The target is MabA, a 3-oxoacyl-[acyl-carrier-protein] reductase from Nocardiaceae. The site lies along one of its β-strands and takes in the largely hydrophobic helix surfaces on either side.

The target sequence: MDLHLDGKIAVVTGAGRGIGLAITEHLTDAGAHVVAGARTMSDRIADLHSEGSVTFVPGDLAGTDAPAELVAAASRLGGTDILINNAGAVTARPGGFTTVTDEDWQSSWPLGMMAAVRTTRAAIPEMLRRGGGAIVTIGSVNAFFPDPAWSTTARSRQL

The starting design, a 65-residue minibinder: MARYEVERLPNGAIRVIFRARIGGRPIVASYLIAPPPDDEYTEEEIRRNVEQALRLLDEALEELR

Here is the predicted structure of the unmutated complex.
Amino acid sequence: MDLHLDGKIAVVTGAGRGIGLAITEHLTDAGAHVVAGARTMSDRIADLHSEGSVTFVPGDLAGTDAPAELVAAASRLGGTDILINNAGAVTARPGGFTTVTDEDWQSSWPLGMMAAVRTTRAAIPEMLRRGGGAIVTIGSVNAFFPDPAWSTTARSRQL
Amino acid sequence: MARYEVERLPNGAIRVIFRARIGGRPIVASYLIAPPPDDEYTEEEIRRNVEQALRLLDEALEELR
């Protein structure tokens, strides 16, 4: 997959490791400048920063101010073309959907969703000023994908 | 009027694409609902989810042209 992103500015939340870091690497390889939001600067982000392909913005995206500060950094570079929302809790539930409590939902949904909402709210005006934009939001909720391990435990008698 | 597409992917992820025009200017918003890990995502799980996210981005960028 060849994304040709020269001249594009991307904002990536949760960019310090995992999916967000890997997306950041792909976007910079494709020619984009990435404004990377994470709590701390990982070694890989530090390398990309020193090469000039990444601007690092430290912050806790669960806080109310960090999303706007992240987008403001992109605005100072010319705006935002691409927003990758990847900040949020990933909740592992080995027992599957039926073990997800109301408390699990309450702790997972508001933090992950609100970071994305706040960052998107800040980015849309800047995208509109640049003629439009693309937003990709990545989430994970065990309630959408029942755990095969729980199903396998119950299924040992079916097959 | 919301226009959306939903597709179940081979790794169990779901992708959703929403399209909007605000003041005549296109915003293409896409969601990737990744399957949760057992503990942390393995490198293979990361690679798969990244590939799906980048495919969503590519589709969105093509629509913005």

All structures and binding outcomes here were computed, and none was measured. In the starting model, the binder's third strand paired with target residues G133 to G139 through backbone hydrogen bonds, while its helix lay against target I19, I23 and I82. A script chose the substitutions, applying each set to the best design so far.

In trial 1, S30I/L32N/P35L appeared to compromise predicted binding. Binder S30 and L32 had both hydrogen-bonded to the target strand, and the variant could not be placed reliably. Putting a polar asparagine where leucine had met target I138 may have contributed.

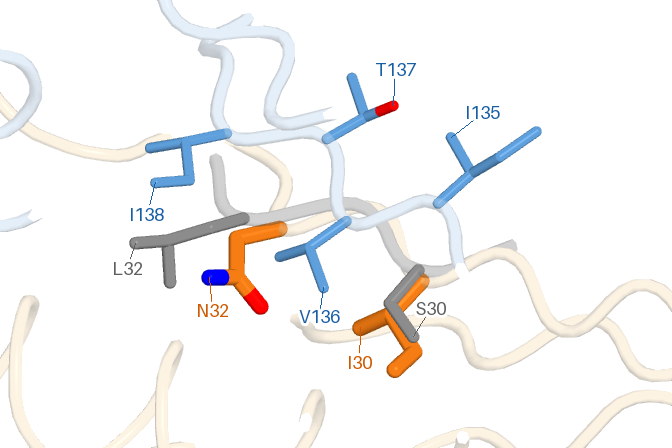
L32N and S30I near target I135 to I138, with old side chains gray, new ones orange and target residues blue. Dashes in these pictures mark polar contacts in a single prediction; the discussion ignores those that don't recur across predictions.

For the V28L/Y31E/D39E/L64V variant in trial 2, modelled binding probably deteriorated. Binder positions 28 and 31 kept their contacts, but the binder shifted. At the end of its helix, the shorter V64 only grazed target G133, where leucine had covered both G133 and A134.

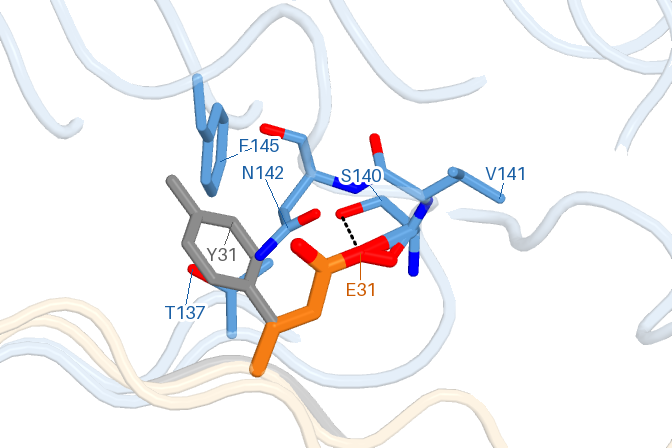
Y31E near target T137, S140 and F145, with the old binder laid onto the new pose.

Trial 3's A60L was predicted to make the binder stick less tightly. The alanine had just reached target A134, and with leucine no dependable complex emerged, suggesting little room for bulk there.

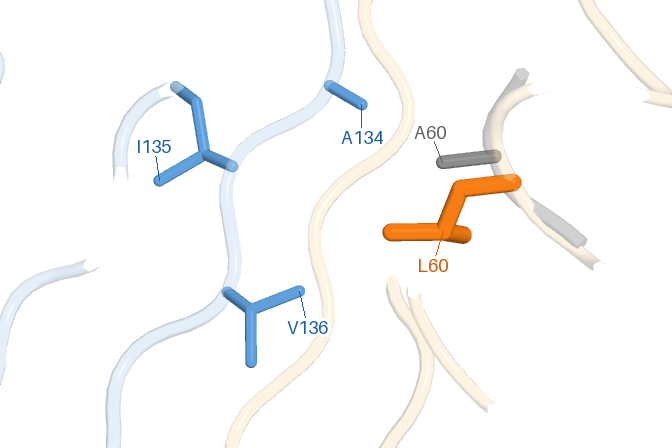
A60L beside target A134, I135 and V136.

Between the best design so far and trial 4's I27A/L64Q, the prediction favored the former. Alanine gave up the binder's contacts from position 27 to target M127, L128 and G132. Binder Q64 hydrogen-bonded to the backbone of target G133, but the pose moved and binder P26 and V28 lost their strand pairing. The isoleucine may help hold that end of the strand down.

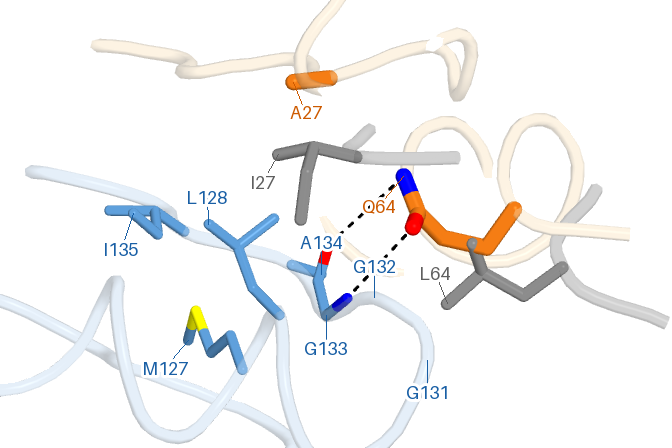
L64Q and I27A with target M127, L128, G132 and G133.

In trial 5, R8K/V28Q/A29G/E51S appeared to compromise predicted binding severely, leaving no credible pose. Binder V28 had paired with target G133 and I135. Losing a strand-favoring valine and adding a flexible glycine next door could have loosened that segment.

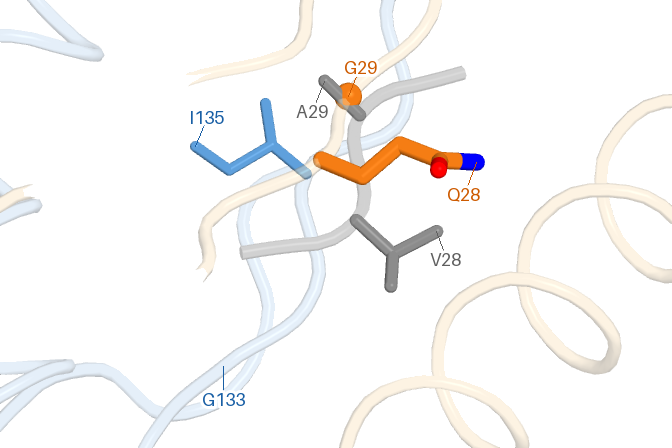
V28Q and A29G beside target G133 and I135.

For trial 6's S30G/Y31Q/V50M/L57M, modelled binding probably improved, and all four substitutions were carried forward. The binder strand kept its pairing, although its L32 came off target I138. On the helix, M50 traded target I19 for H26, and M57 reached target L3 and L27 as well as I82. Broader hydrophobic coverage might have helped, but no single substitution can take the credit.

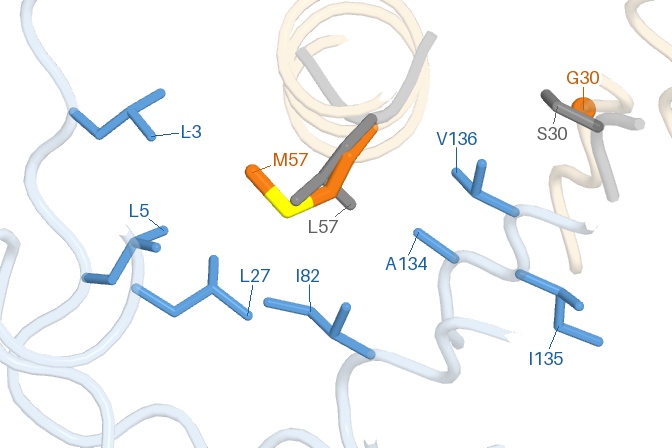
L57M and S30G with target L3, L27, I82 and V136.

Trial 7's Q31F/M50W was predicted to make the binder stick far less tightly, and its placement became uncertain. Binder M50 had fitted against target A22, I23 and H26, a helix face that may not accommodate a large, rigid indole.

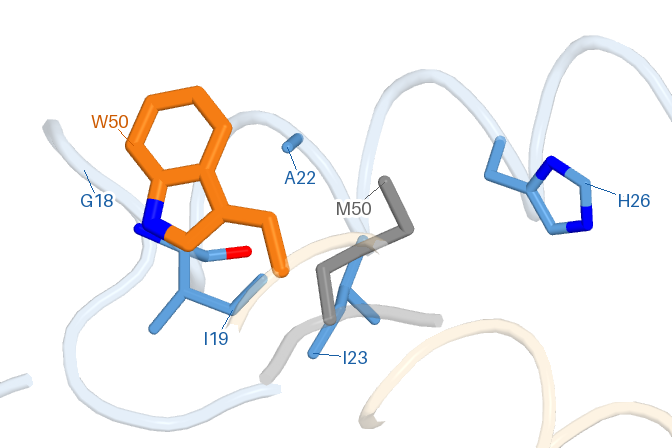
M50W against target I19, A22, I23 and H26.

Of the best design so far and trial 8's L61S, neither was clearly the better predicted binder, so leucine stayed. Serine only brushed target I82 and A134, where leucine had rested. New contacts from binder M57 to target V136, and from binder L64 to target G132 and A134, perhaps compensated.

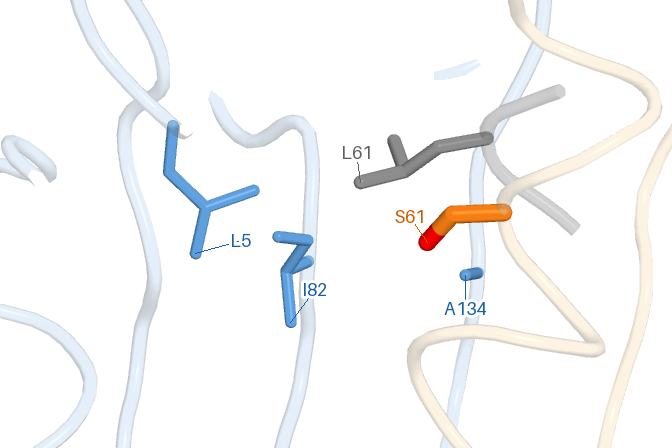
L61S near target L5, I82 and A134.

In trial 9, G30A/Y41H/A60Q appeared to weaken computed binding. Binder Q60 gained a hydrogen bond to the backbone of target I135, but H41 lacked tyrosine's contact with target V90. The binder also shifted, losing backbone bonds from position 30 to target T137 and from P26 to target G133. The frayed pairing plausibly outweighed the new bond.

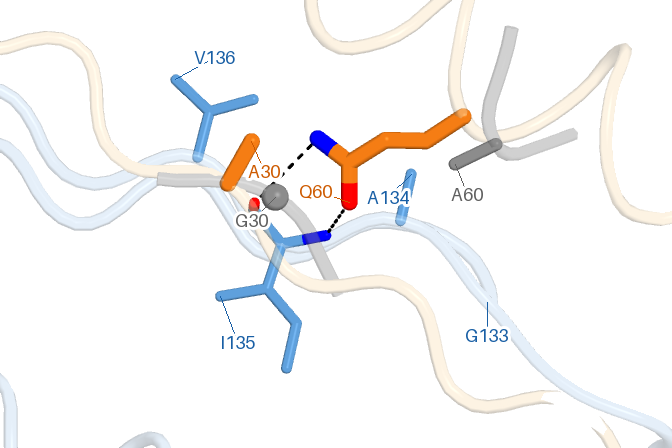
G30A and A60Q alongside target G133 to V136.

For trial 10's E7D/L9E/P26A/A53G, modelled binding probably deteriorated sharply, with no trustworthy complex. Binder P26 had paired with target G133, and binder A53 had touched target I138. Positions 7 and 9 had no lasting target contact, so damage to the binder's own fold is also possible.

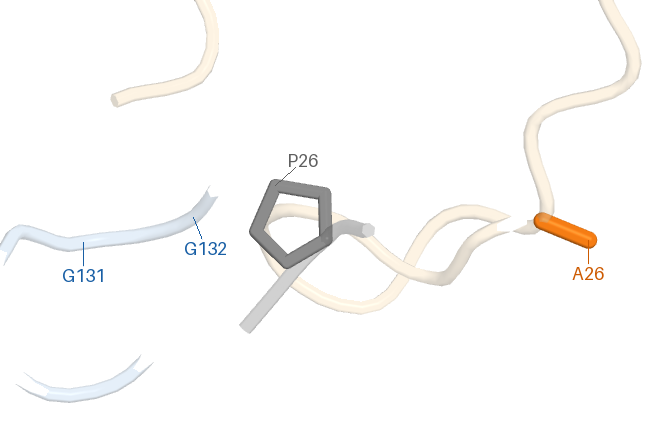
P26A near target G131 and G132, with the variant laid onto the earlier design's pose.

Put simply, trial 11's P35Q loosened the predicted grip. Proline had made only glancing contact with target S140, yet replacing it moved the binder and broke the bond between its P26 and target G133. A new salt bridge from binder D38 to target R17 did not make up the difference. Proline's stiffness may help position the preceding strand.

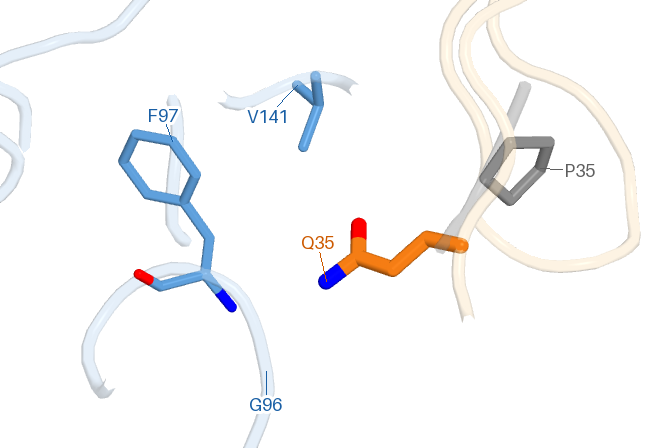
P35Q with target G96, F97 and V141.

Between trial 12's I46V/L64R and the best design so far, the better predicted binder was the latter. Binder V46 still met target G18 and I19. R64 formed a salt bridge with target D81 and a hydrogen bond to the backbone of target R130, but it also approached the positive target K8, and repulsion may have offset those gains.

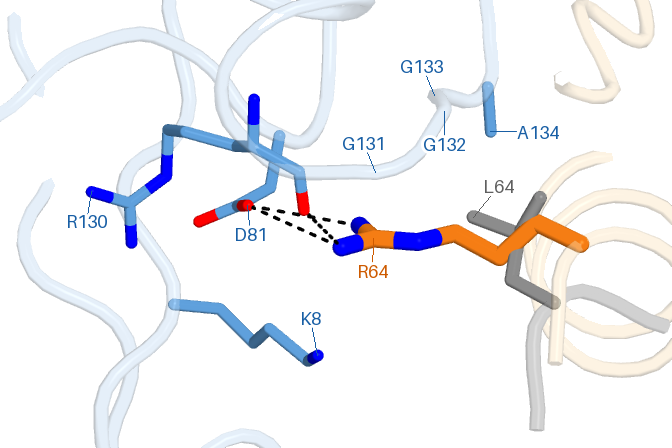
L64R among target K8, D81, R130 and G132.

In trial 13, I22W/I27Y/P36K/D58L appeared to compromise predicted binding badly, and no reliable arrangement was found. All four original residues had touched the target. Both isoleucines had leaned on target L128, where a pair of aromatic replacements could have been too crowded.

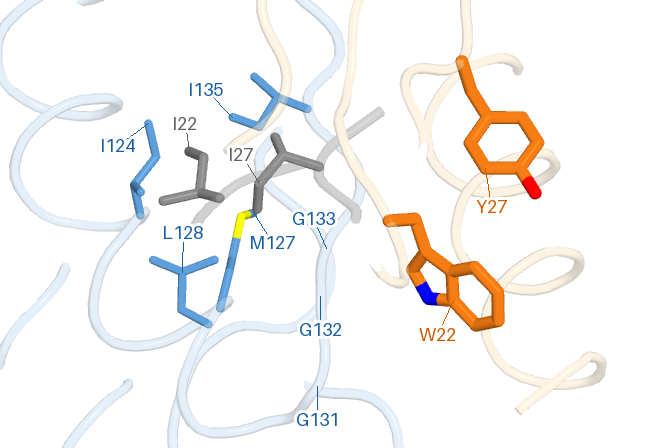
I27Y and I22W near target I124, M127 and L128, with the variant laid onto the earlier design's pose.

For trial 14's R25L/Q31R/E40I, computed binding probably declined. Binder L25 still reached target L128, but R31 only skimmed target T137, where glutamine had sat. As the pose shifted, binder I27 left target M127 and L128, and binder P26 again lost its backbone bond.

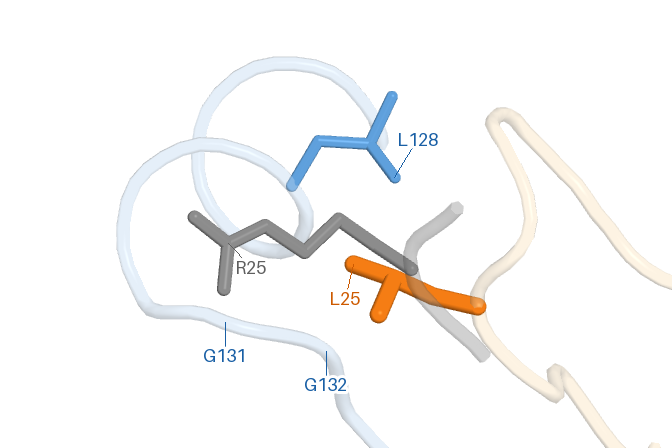
R25L beside target L128, G131 and G132.

Trial 15's M57L was predicted to make the binder stick more tightly, and this return to leucine was kept. The side chain let go of target L3 and L27, retained I82 and picked up V136. A compact, branched residue seems to suit that hollow better, so methionine's reach was probably not behind the gain in trial 6.

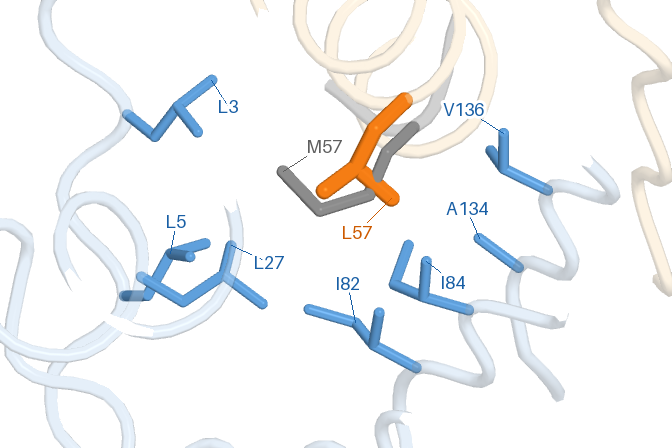
M57L among target L3, L27, I82 and V136.

Of the best design so far and trial 16's Q31Y/A34L/M50V, the better predicted binder was the variant, which was carried forward. Binder L34 kept its backbone bond to target G139 and added hydrophobic contact with I138. The restored V50 regained target I19, Y31 lay on target T137, and binder P36 met target W150. Any of these may have contributed.

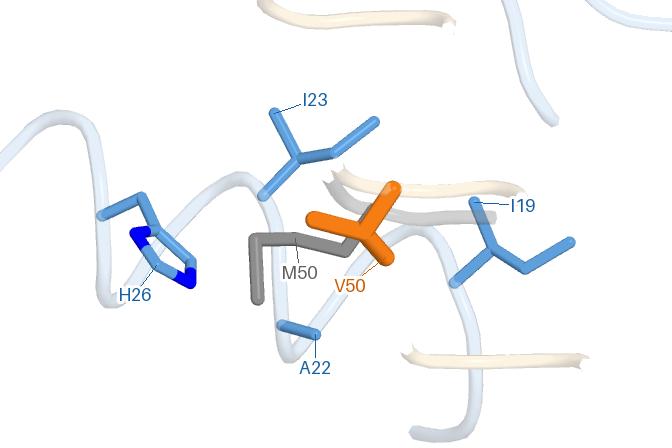
M50V against target I19, A22, I23 and H26.

In trial 17, Y41I/L57I/L64K appeared to weaken predicted binding greatly. Binder position 41 left target I19 for L159, and position 57 exchanged target V136 for I84. Like arginine before it, binder K64 paired with target D81 at the price of sitting near target K8.

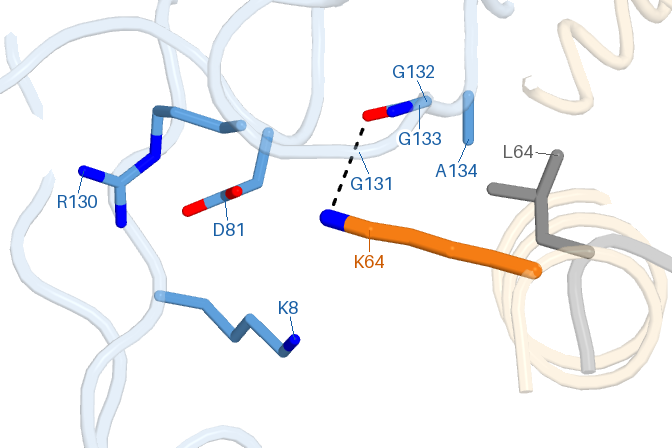
L64K among target K8, D81, G131 and G132.

For trial 18's V50L/E51L/L57W, modelled binding probably fell steeply, and the binder had no convincing position. Its V50 and L57 had both nestled against hydrophobic target residues. Enlarging them together, especially to tryptophan beside target I82 and V136, may have overfilled the interface.

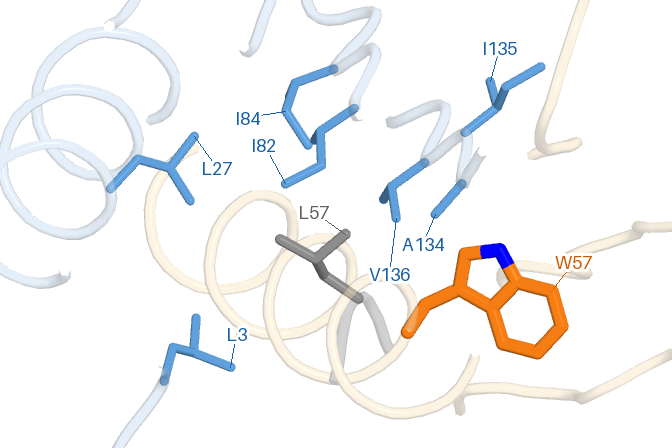
L57W near target L27, I82 and V136, with the variant laid onto the earlier design's pose.

Trial 19's V28I/G30I was predicted to tighten binding, and both substitutions were kept. Each preserved its backbone bonds, and binder I30 added side-chain contact with target V136, while binder L56 and L61 lost target V136 and A134, respectively. Isoleucine favors strands far more than glycine does, which may also have helped. Its acceptance at position 30 suggests that trial 1 suffered from its other substitutions, though the surrounding sequence differed.

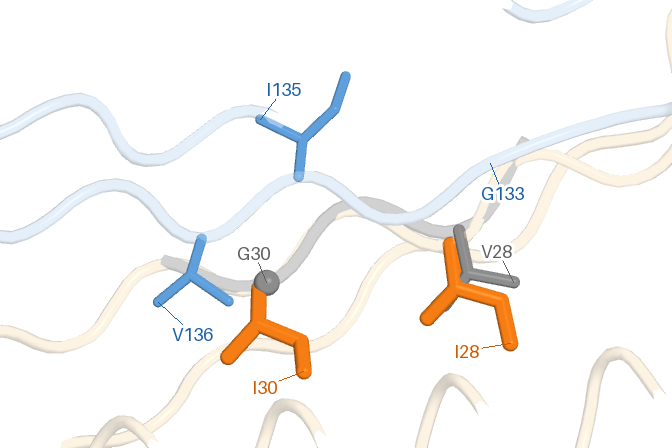
G30I and V28I beside target G133, I135 and V136.

That variant was the best design overall: MARYEVERLPNGAIRVIFRARIGGRPIIAIYLILPPPDDEYTEEEIRRNVEQALRLLDEALEELR

It was predicted to bind far better than the start, with a confidently modelled interface. Because binder positions 31, 50 and 57 had reverted, the net change was just V28I/S30I/A34L.

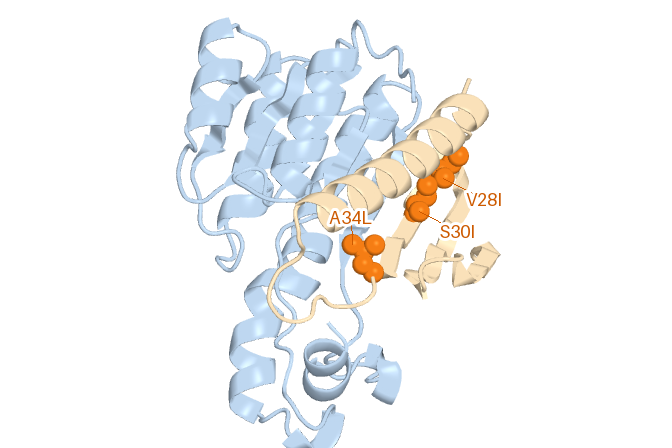
The final complex, with the target pale blue, the binder pale orange and side chains that differ from the start as orange spheres.

Against this target, the predictions favor a binder strand whose positions 26, 28, 30, 32 and 34 pair with the backbone of target G133 to G139. Branched hydrophobic residues suit it, with isoleucine at 28 and 30 and leucine at 32 and 34 in the best design, where the strand covers target V136 and I138. They also favor binder I22 and I27 against target L128, Y41 against target I19, and a proline at 35 just past the strand.

On the binder helix, the predictions favor modest hydrophobic side chains: valine at 50 against target I19, A22 and I23, leucine at 57 against target I82 and V136, and a small alanine at 60. Position 61 tolerated serine. The things to avoid, inferred mostly from combined substitutions, are large aromatics at binder positions 22, 27, 50 and 57, positive charge at 64 near target K8, and anything that pulls the paired strands apart.